Mutations in a minibinder against TusB

The target was sulfurtransferase complex subunit TusB from a Xanthomonadales bacterium: MDSNLHLVLGSADSFDACRQFVRQGDAVLLADAGVMALAGDLTGFSSEVPLLALHADVAARGLLQRAQTLPVQLVDDAQWAELVTAHTHTLSWK

The starting design was a 76-residue minibinder: VSEEEVEKLRELVDRFEEAVEEKLAGATDPADFAYYNEALALIRLYRRLPDNPSLGVRLVESLFRQFPDLAEEILQ

In silico complex, binder last:
């Protein structure tokens, strides 16, 4: 069964666009400027879809303490690669 | 995973990146830009991975699976 890893790169707006297309079995990874979604409103995002963010990108933007209060898992590059291998497709959002 | 296999994998990824860059240079359709930029994101991830050859192999296998047109071109 097809499943997507949604790679959000662009901004909090890119996350808002992405969340409309997320399905059961998918995962969302915030990276680069996309980690700014953590500074925004995550209300209504599915508790069944993993929400992840690259630790280095979150740290670079001063969002580590905020991330600790949110339902997001921080991951590194090796964990990102594992996510890619676990899903049928990686889709990017800028 | 042997040192020889890692070297061959790196060479395959180099050729894969060249093919992606060529496709992007000729692309005019937004869908093609998105498709090939997704390939570039995975290639960049491969190059940043810590020393873990078996994970690198699995990532390249995923890349070939997701972009079979490009895989076919470079494996002929």
């Amino acid at each position: 069964m097809d499943s997507n890893l949604h790679l959000v790169l662009g901004s909090a707006d890119s996350f808002d666009a992405c969340r409309q297309f997320v399905r059961q079995g998918d995962a969302v990874l915030l990276a680069d400027a996309g980690v700014m979604a953590l500074a925004g409103d995550l209300t209504g995002f599915s508790s069944e879809v993993p929400l992840l963010a690259l630790h280095a990108d979150v740290a670079a933007r001063g969002l580590l303490q905020r991330a600790q209060t949110l339902p997001v898992q921080l991951v590194d590059d090796a964990q990102w690669a594992e996510l890619v291998t676990a899903h049928t497709h990686t889709l990017s959002w800028k | 995973v042997s040192e020889e296999e890692v070297e061959k994998l790196r060479e395959l990824v180099d050729r894969f990146e060249e093919a992606v860059e060529e496709k992007l240079a000729g692309a005019t359709d937004p869908a093609d830009f998105a498709y090939y930029n997704e390939a570039l994101a995975l290639i960049r991830l491969y190059r940043r991975l810590p020393d873990n050859p078996s994970l690198g192999v699995r990532l390249v296998e995923s890349l070939f699976r997701q972009f079979p047109d490009l895989a076919e071109e470079i494996l002929q």

The site comprised a target helix (D77, A78, W80, A81, E82, V84, T85), a loop (H87, T88) and strand residues (L7 and H89 to W93). The binder met it with its second and third helices and the loop between them. Every structure and binding outcome here was predicted by computer, and none was measured. Each variant was made from the best design so far and compared with it.

Variant 1. Q66S shortened a glutamine in the binder's third helix that had packed against target H89 and hydrogen-bonded to the T90 backbone. In this binder, Q66S reduced predicted binding. The variant had no reliable pose, but serine was probably too short to reach the strand as glutamine had. Q66 was kept.

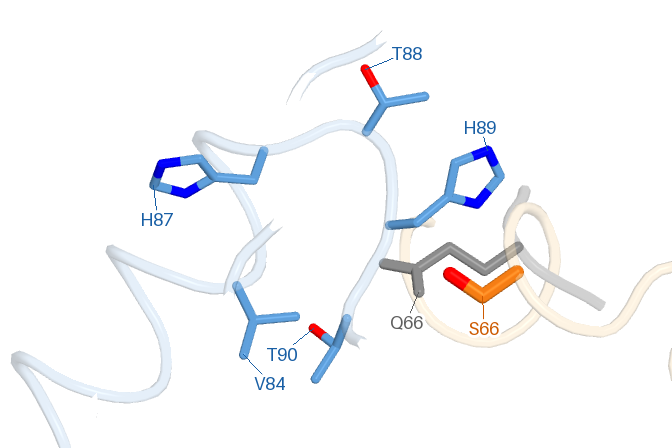
Q66S beside target H87 to T90, with the old side chain gray, the new one orange and target residues blue. The close-ups each come from a single predicted structure, whose polar contacts are dashed; the text goes by what most predictions agree on, which may be fewer bonds.

Variant 2. P50Y replaced a proline in the binder's loop that had rested against target A78. The mutation severely compromised predicted affinity and was dropped. No placement on the target was convincing. Tyrosine may have been too bulky here, or the loop may have needed proline's rigidity.

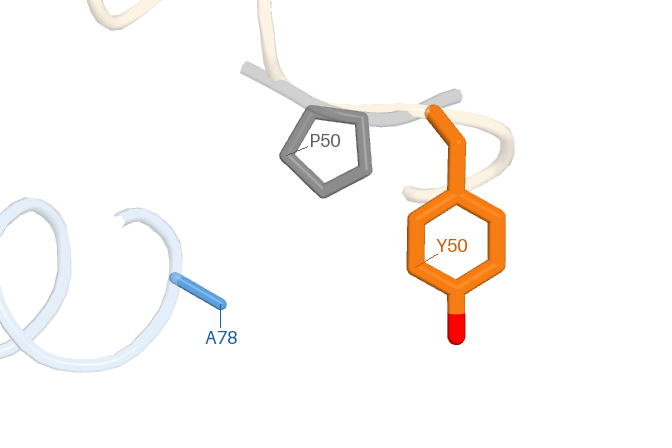
P50Y beside target A78.

Variant 3. A34R lengthened a second-helix residue of the binder that had only grazed target S92. Predicted binding moved sharply upward, and this became the best design so far. R34 hydrogen-bonded to the S92 backbone, suggesting that the long side chain had reached a polar group that alanine could not satisfy.

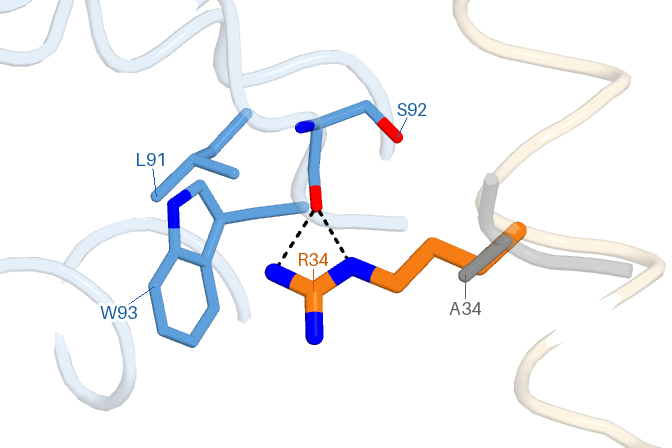
A34R beside target L91, S92 and W93.

Variant 4. A41V enlarged another second-helix alanine, which had made only marginal contact with target L7 and W80. In this binder, A41V boosted predicted binding and was carried forward. V41 packed against W80, binder R48 gained packing on target D77, and binder Q66 lost a contact with target T88. The extra methyl groups probably filled space beside the tryptophan ring.

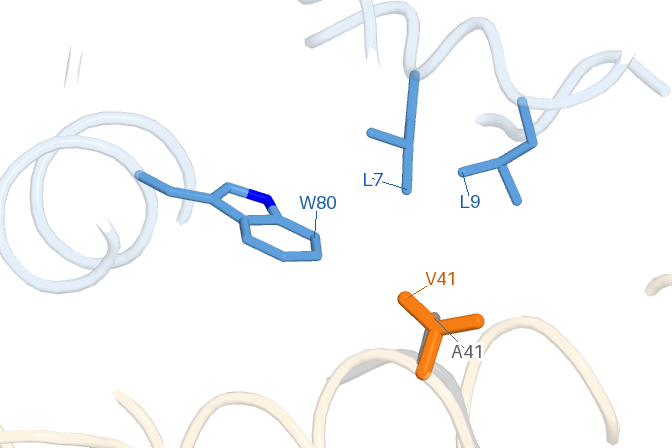
A41V beside target L7, L9 and W80.

Variant 5. R58Y and R65T changed the binder's third helix, where R58 had formed a salt bridge with target E82 and R65 had hydrogen-bonded to the target's H87 backbone. The pair badly compromised predicted affinity and was discarded. The complex could not be modelled with confidence. Losing long, positively charged donors was a plausible cause, though neither mutation could be blamed individually.

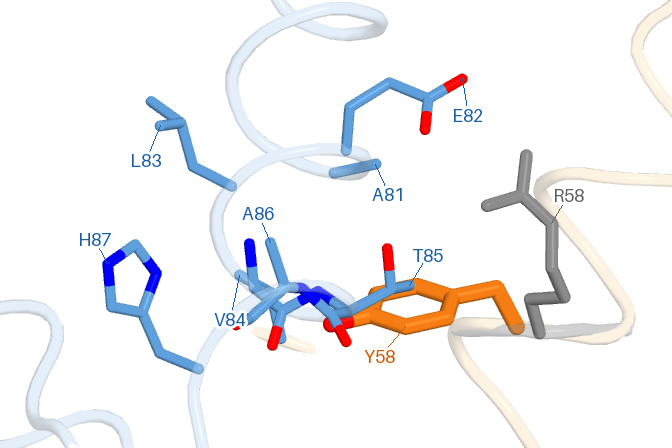
R58Y, laid onto the earlier design's pose, beside target residues including E82 and T85.

Variant 6. E38Y and Q66N altered the binder's grip on the target strand. E38 had packed on S92 and hydrogen-bonded to its side chain and backbone, while Q66 had engaged H89 and the T90 backbone. The direction of predicted binding was steeply downward, and both were left behind. Y38 packed on target L7, T90 and S92 and hydrogen-bonded to T90. N66 kept the backbone bond but lost H89. Binder R58 gained contact with target T85, but the bonds from binder positions 34 and 38 to S92 vanished, as did some packing on target D77. The new contacts apparently did not repay these losses.

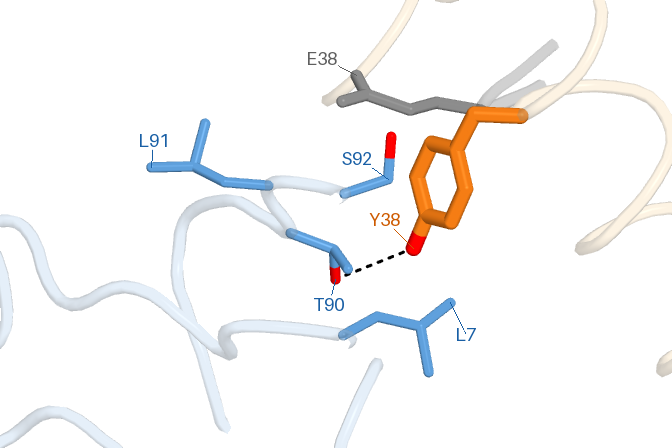
E38Y beside target L7, T90, L91 and S92.

Variant 7. P30E and I43V changed second-helix binder residues that had no lasting contact with the target. In this binder, the pair boosted predicted binding, giving a new best design so far. Neither new residue engaged the target, although binder R58 gained a hydrogen bond to target T85. The effect may have come through the binder's own fold, and could not be assigned to either mutation.

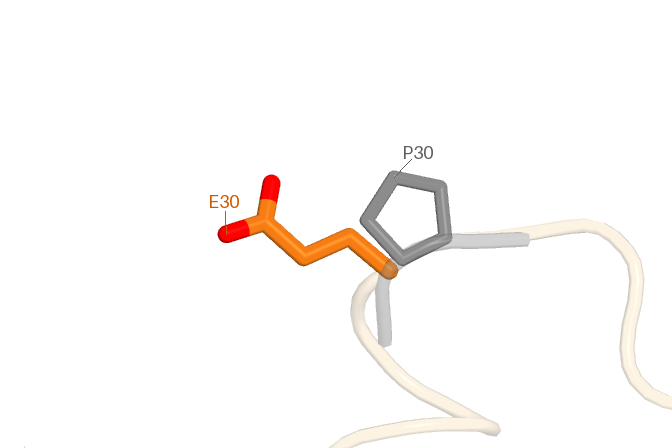
P30E, with no target residue near enough to draw.

Variant 8. N37D changed a second-helix binder residue with no stable target contact, and S62K changed a third-helix serine that had brushed target V84 and T85. Together they greatly compromised predicted affinity and were not kept. D37 formed a salt bridge with target K94, and K62 packed on V84 and T85 and hydrogen-bonded to the H87 backbone. However, binder R65 lost its bonds to the backbone of target H87 and T88, and binder L49 lost target D77. The added contacts seemed to come at the expense of existing ones.

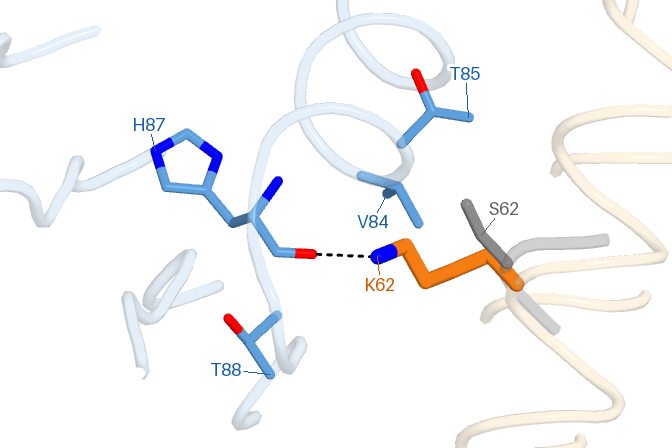
S62K beside target V84, T85, H87 and T88.

Variant 9. S62K was made alone, replacing the same serine at the edge of target V84 and T85. Predicted binding went downward, though less steeply than with N37D included, and S62 stayed. K62 made the same contacts as before, and binder R65 again lost its backbone bonds. The lysine probably competed with R65 for the target loop.

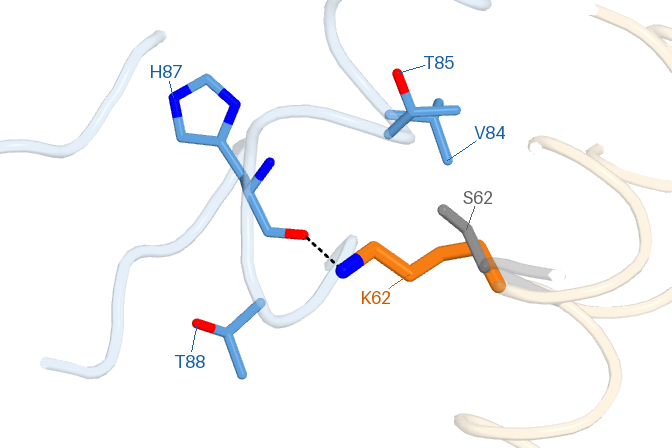
S62K as a single mutation beside target V84, T85, H87 and T88.

Variant 10. Q66N alone shortened the binder glutamine that had packed on target T88 and H89 and bonded to the T90 backbone. In this binder, Q66N greatly reduced predicted binding and was rejected. N66 retained the hydrogen bond but not the packing. Binder E38 also lost its bond to the target's S92 backbone, and binder L42 lost target V84. Taken with Q66S, this suggested that glutamine's length mattered as well as its polar tip.

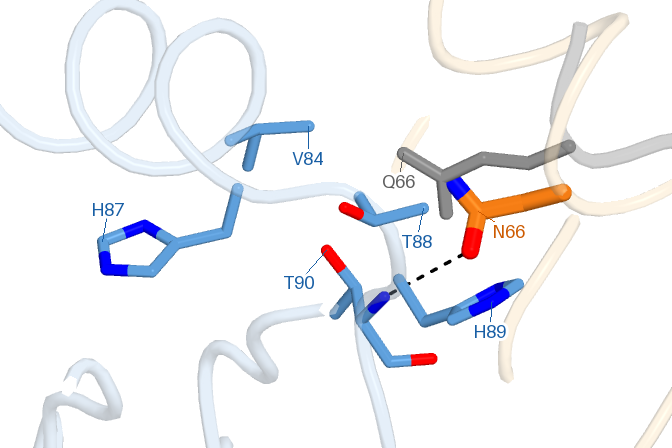
Q66N beside target T88, H89, T90 and their neighbours.

Variant 11. L42R and R48L changed the binder's second helix, where L42 had packed on target V84 and T90, and R48 had packed on and formed a salt bridge with target D77. The mutations severely compromised predicted affinity and were dropped. No trustworthy pose emerged. Placing a charge against valine and removing aspartate's partner could each have been costly.

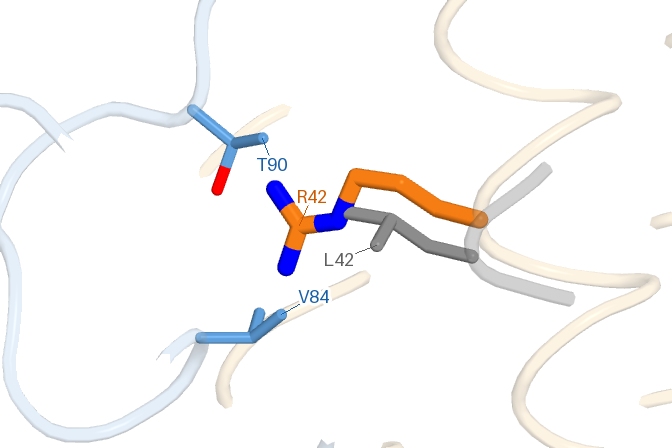
L42R beside target V84 and T90.

Variant 12. E3P changed a residue near the start of the binder's first helix, with no persistent target contact. Predicted binding showed no clear move in either direction, and E3 was retained. P3 also stayed off the interface, and proline is often tolerated in a helix's opening turn.

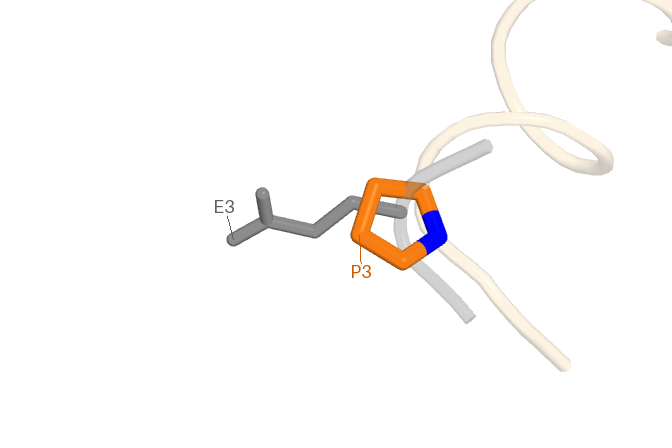
E3P, with no target residue close enough to show.

Variant 13. E22K reversed the charge of another first-helix binder residue that had not engaged the target. In this binder, E22K did not appreciably alter predicted binding, and it was not adopted. K22 found no target partner, which probably explained why its charge mattered little.

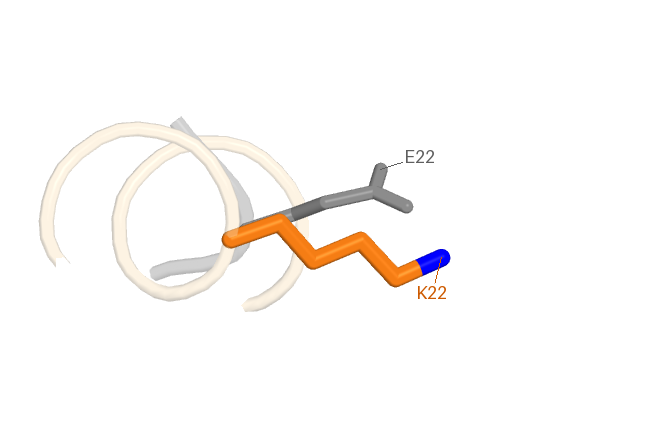
E22K, with no target residue within drawing range.

Variant 14. L49E put a charge in the binder's loop, where leucine had packed on target D77 and A81. The mutation strongly compromised predicted affinity and was discarded. E49 touched A78 instead, and binder L45 also lost D77. Glutamate probably covered this surface poorly and may have been repelled by the aspartate.

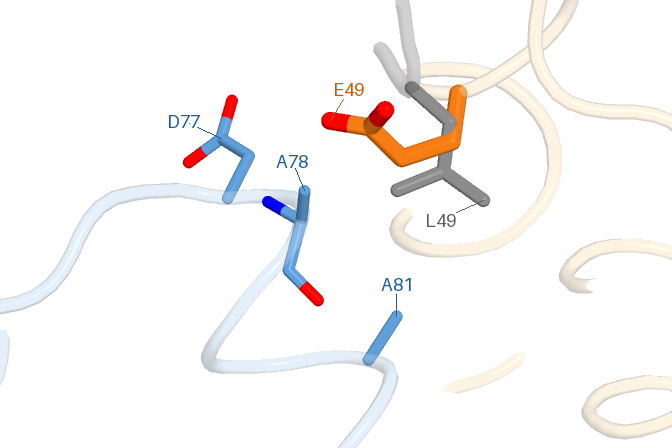
L49E beside target D77, A78 and A81.

Variant 15. E21R, in the binder's first helix, and D29S, in the following loop, replaced acidic residues with no regular target contact. The trend in predicted binding was essentially flat, so the best design so far stood. Neither new residue engaged the target. Binder R65 nevertheless lost its backbone bonds to target H87 and T88, so losing them might not fully explain the S62K results.

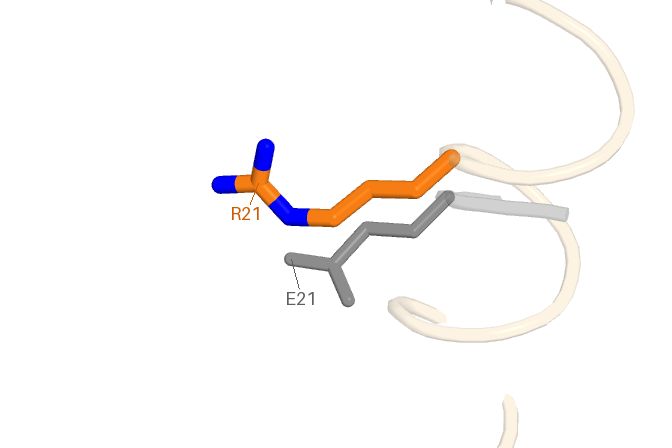
E21R, with no target residue near enough to appear.

Variant 16. G26A changed a first-helix binder glycine with no sustained target contact, and S62K again replaced the serine skirting target V84 and T85. In this binder, the pair sharply reduced predicted binding and was not kept. A26 stayed off the target, while K62 repeated its earlier contacts. Binder R65 lost its backbone bonds, and binder R58 lost its bond to target T85. The drop exceeded that of S62K alone, perhaps because alanine disturbed the end of the helix.

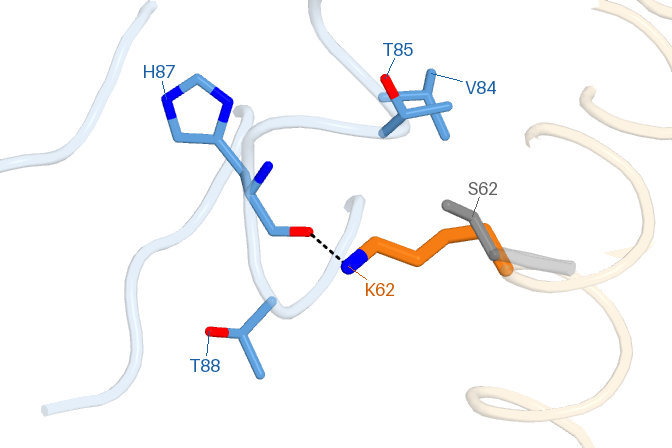
S62K, from the variant with G26A, beside target V84, T85, H87 and T88.

Variant 17. L49V shortened the binder's loop leucine that had lain against target D77 and A81. The mutation compromised predicted affinity, though less than L49E had, and L49 stayed. V49 packed on D77 and A78. Both replacements had lost A81, suggesting that the position needed leucine's reach as well as its nonpolar character.

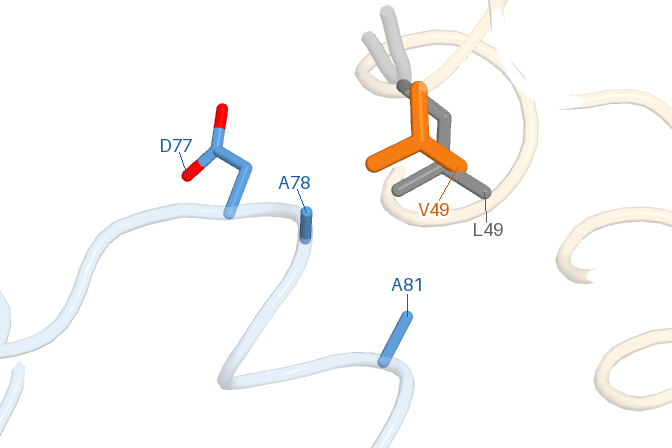
L49V beside target D77, A78 and A81.

Variant 18. L59F and R65E changed the binder's third helix. L59 had packed on target V84, while R65 had packed on target T88 and bonded to the H87 and T88 backbone. Predicted binding moved far downward, and neither was carried forward. F59 touched both A81 and V84, but E65 held no stable contact, and binder R58 lost its bond to target T85. Glutamate cannot normally donate hydrogen bonds to backbone carbonyls, although crowding by phenylalanine could also have contributed.

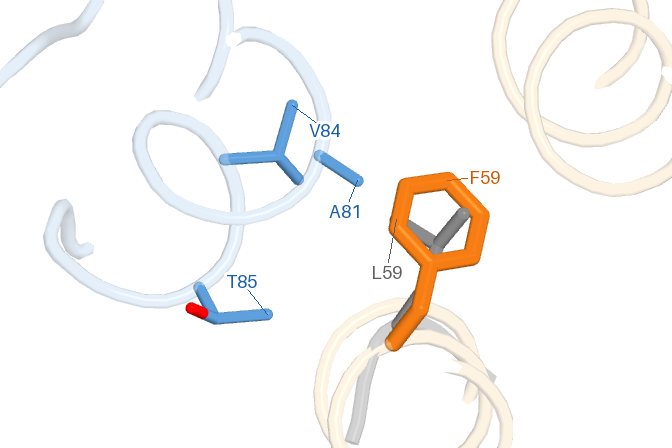
L59F beside target A81, V84 and T85.

Variant 19. L45Y replaced a second-helix binder leucine that had packed on target D77, W80 and A81, and P50A replaced the loop proline that had touched target A78. In this binder, the pair greatly reduced predicted binding and was dropped. The pose shifted, with Y45 packing on target L7, L9, A31 and W80 and hydrogen-bonding to target D57, while A50 lost contact. Binder Y46 gained target W80 and V84, and binder V41 traded W80 for K94. Binder L42 lost V84, and R48 lost its salt bridge. Tyrosine may not have fitted the original space, but the loss of proline could also have mattered.

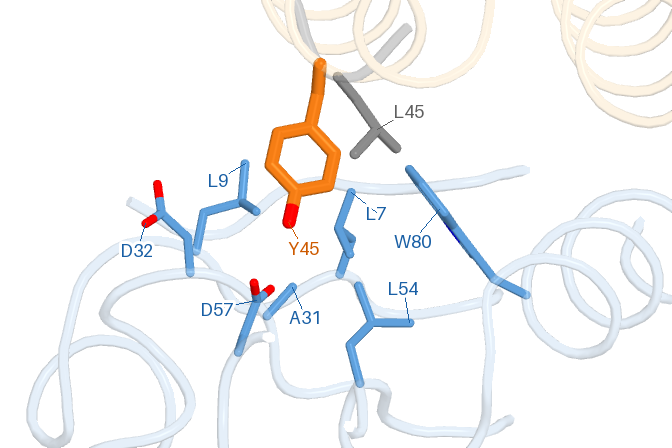
L45Y, with the old binder laid onto the new pose, among target L7, L9, A31, D57 and W80.

The best design overall was variant 7, which carried P30E, A34R, A41V and I43V. It had a confidently modelled interface and was predicted to bind far better than the start.

Its sequence was: VSEEEVEKLRELVDRFEEAVEEKLAGATDEADFRYYNEALVLVRLYRRLPDNPSLGVRLVESLFRQFPDLAEEILQ

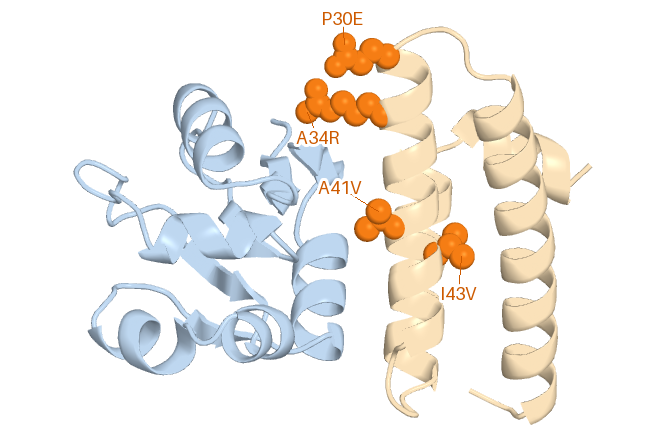
The final complex, with the target pale blue, the binder pale orange and side chains that differ from the start as orange spheres.

Against this target, the predictions favored a nonpolar core of moderate-sized side chains. Binder V41, L42, L45, L55 and L59 covered a patch centred on target W80, A81 and V84, with leucine at loop position 49 reaching A81 and proline at 50 resting on A78. Around this core they favored long polar side chains: binder R34 and E38 at target S92, Q66 along T88 to T90, R65 at the loop backbone, and R48 and R58 opposite the acidic D77 and E82. Support was clearest at binder positions 34, 41, 49, 50, 62 and 66, where mutations were made singly.

The predictions disfavored shortening binder Q66 or L49, glutamate at 49, tyrosine at 50 and lysine in place of the small S62. Paired mutations that put aromatic rings or charge into the core, or removed interface arginines, also fared poorly. Overall, they favored filling gaps while preserving the contacts already in place.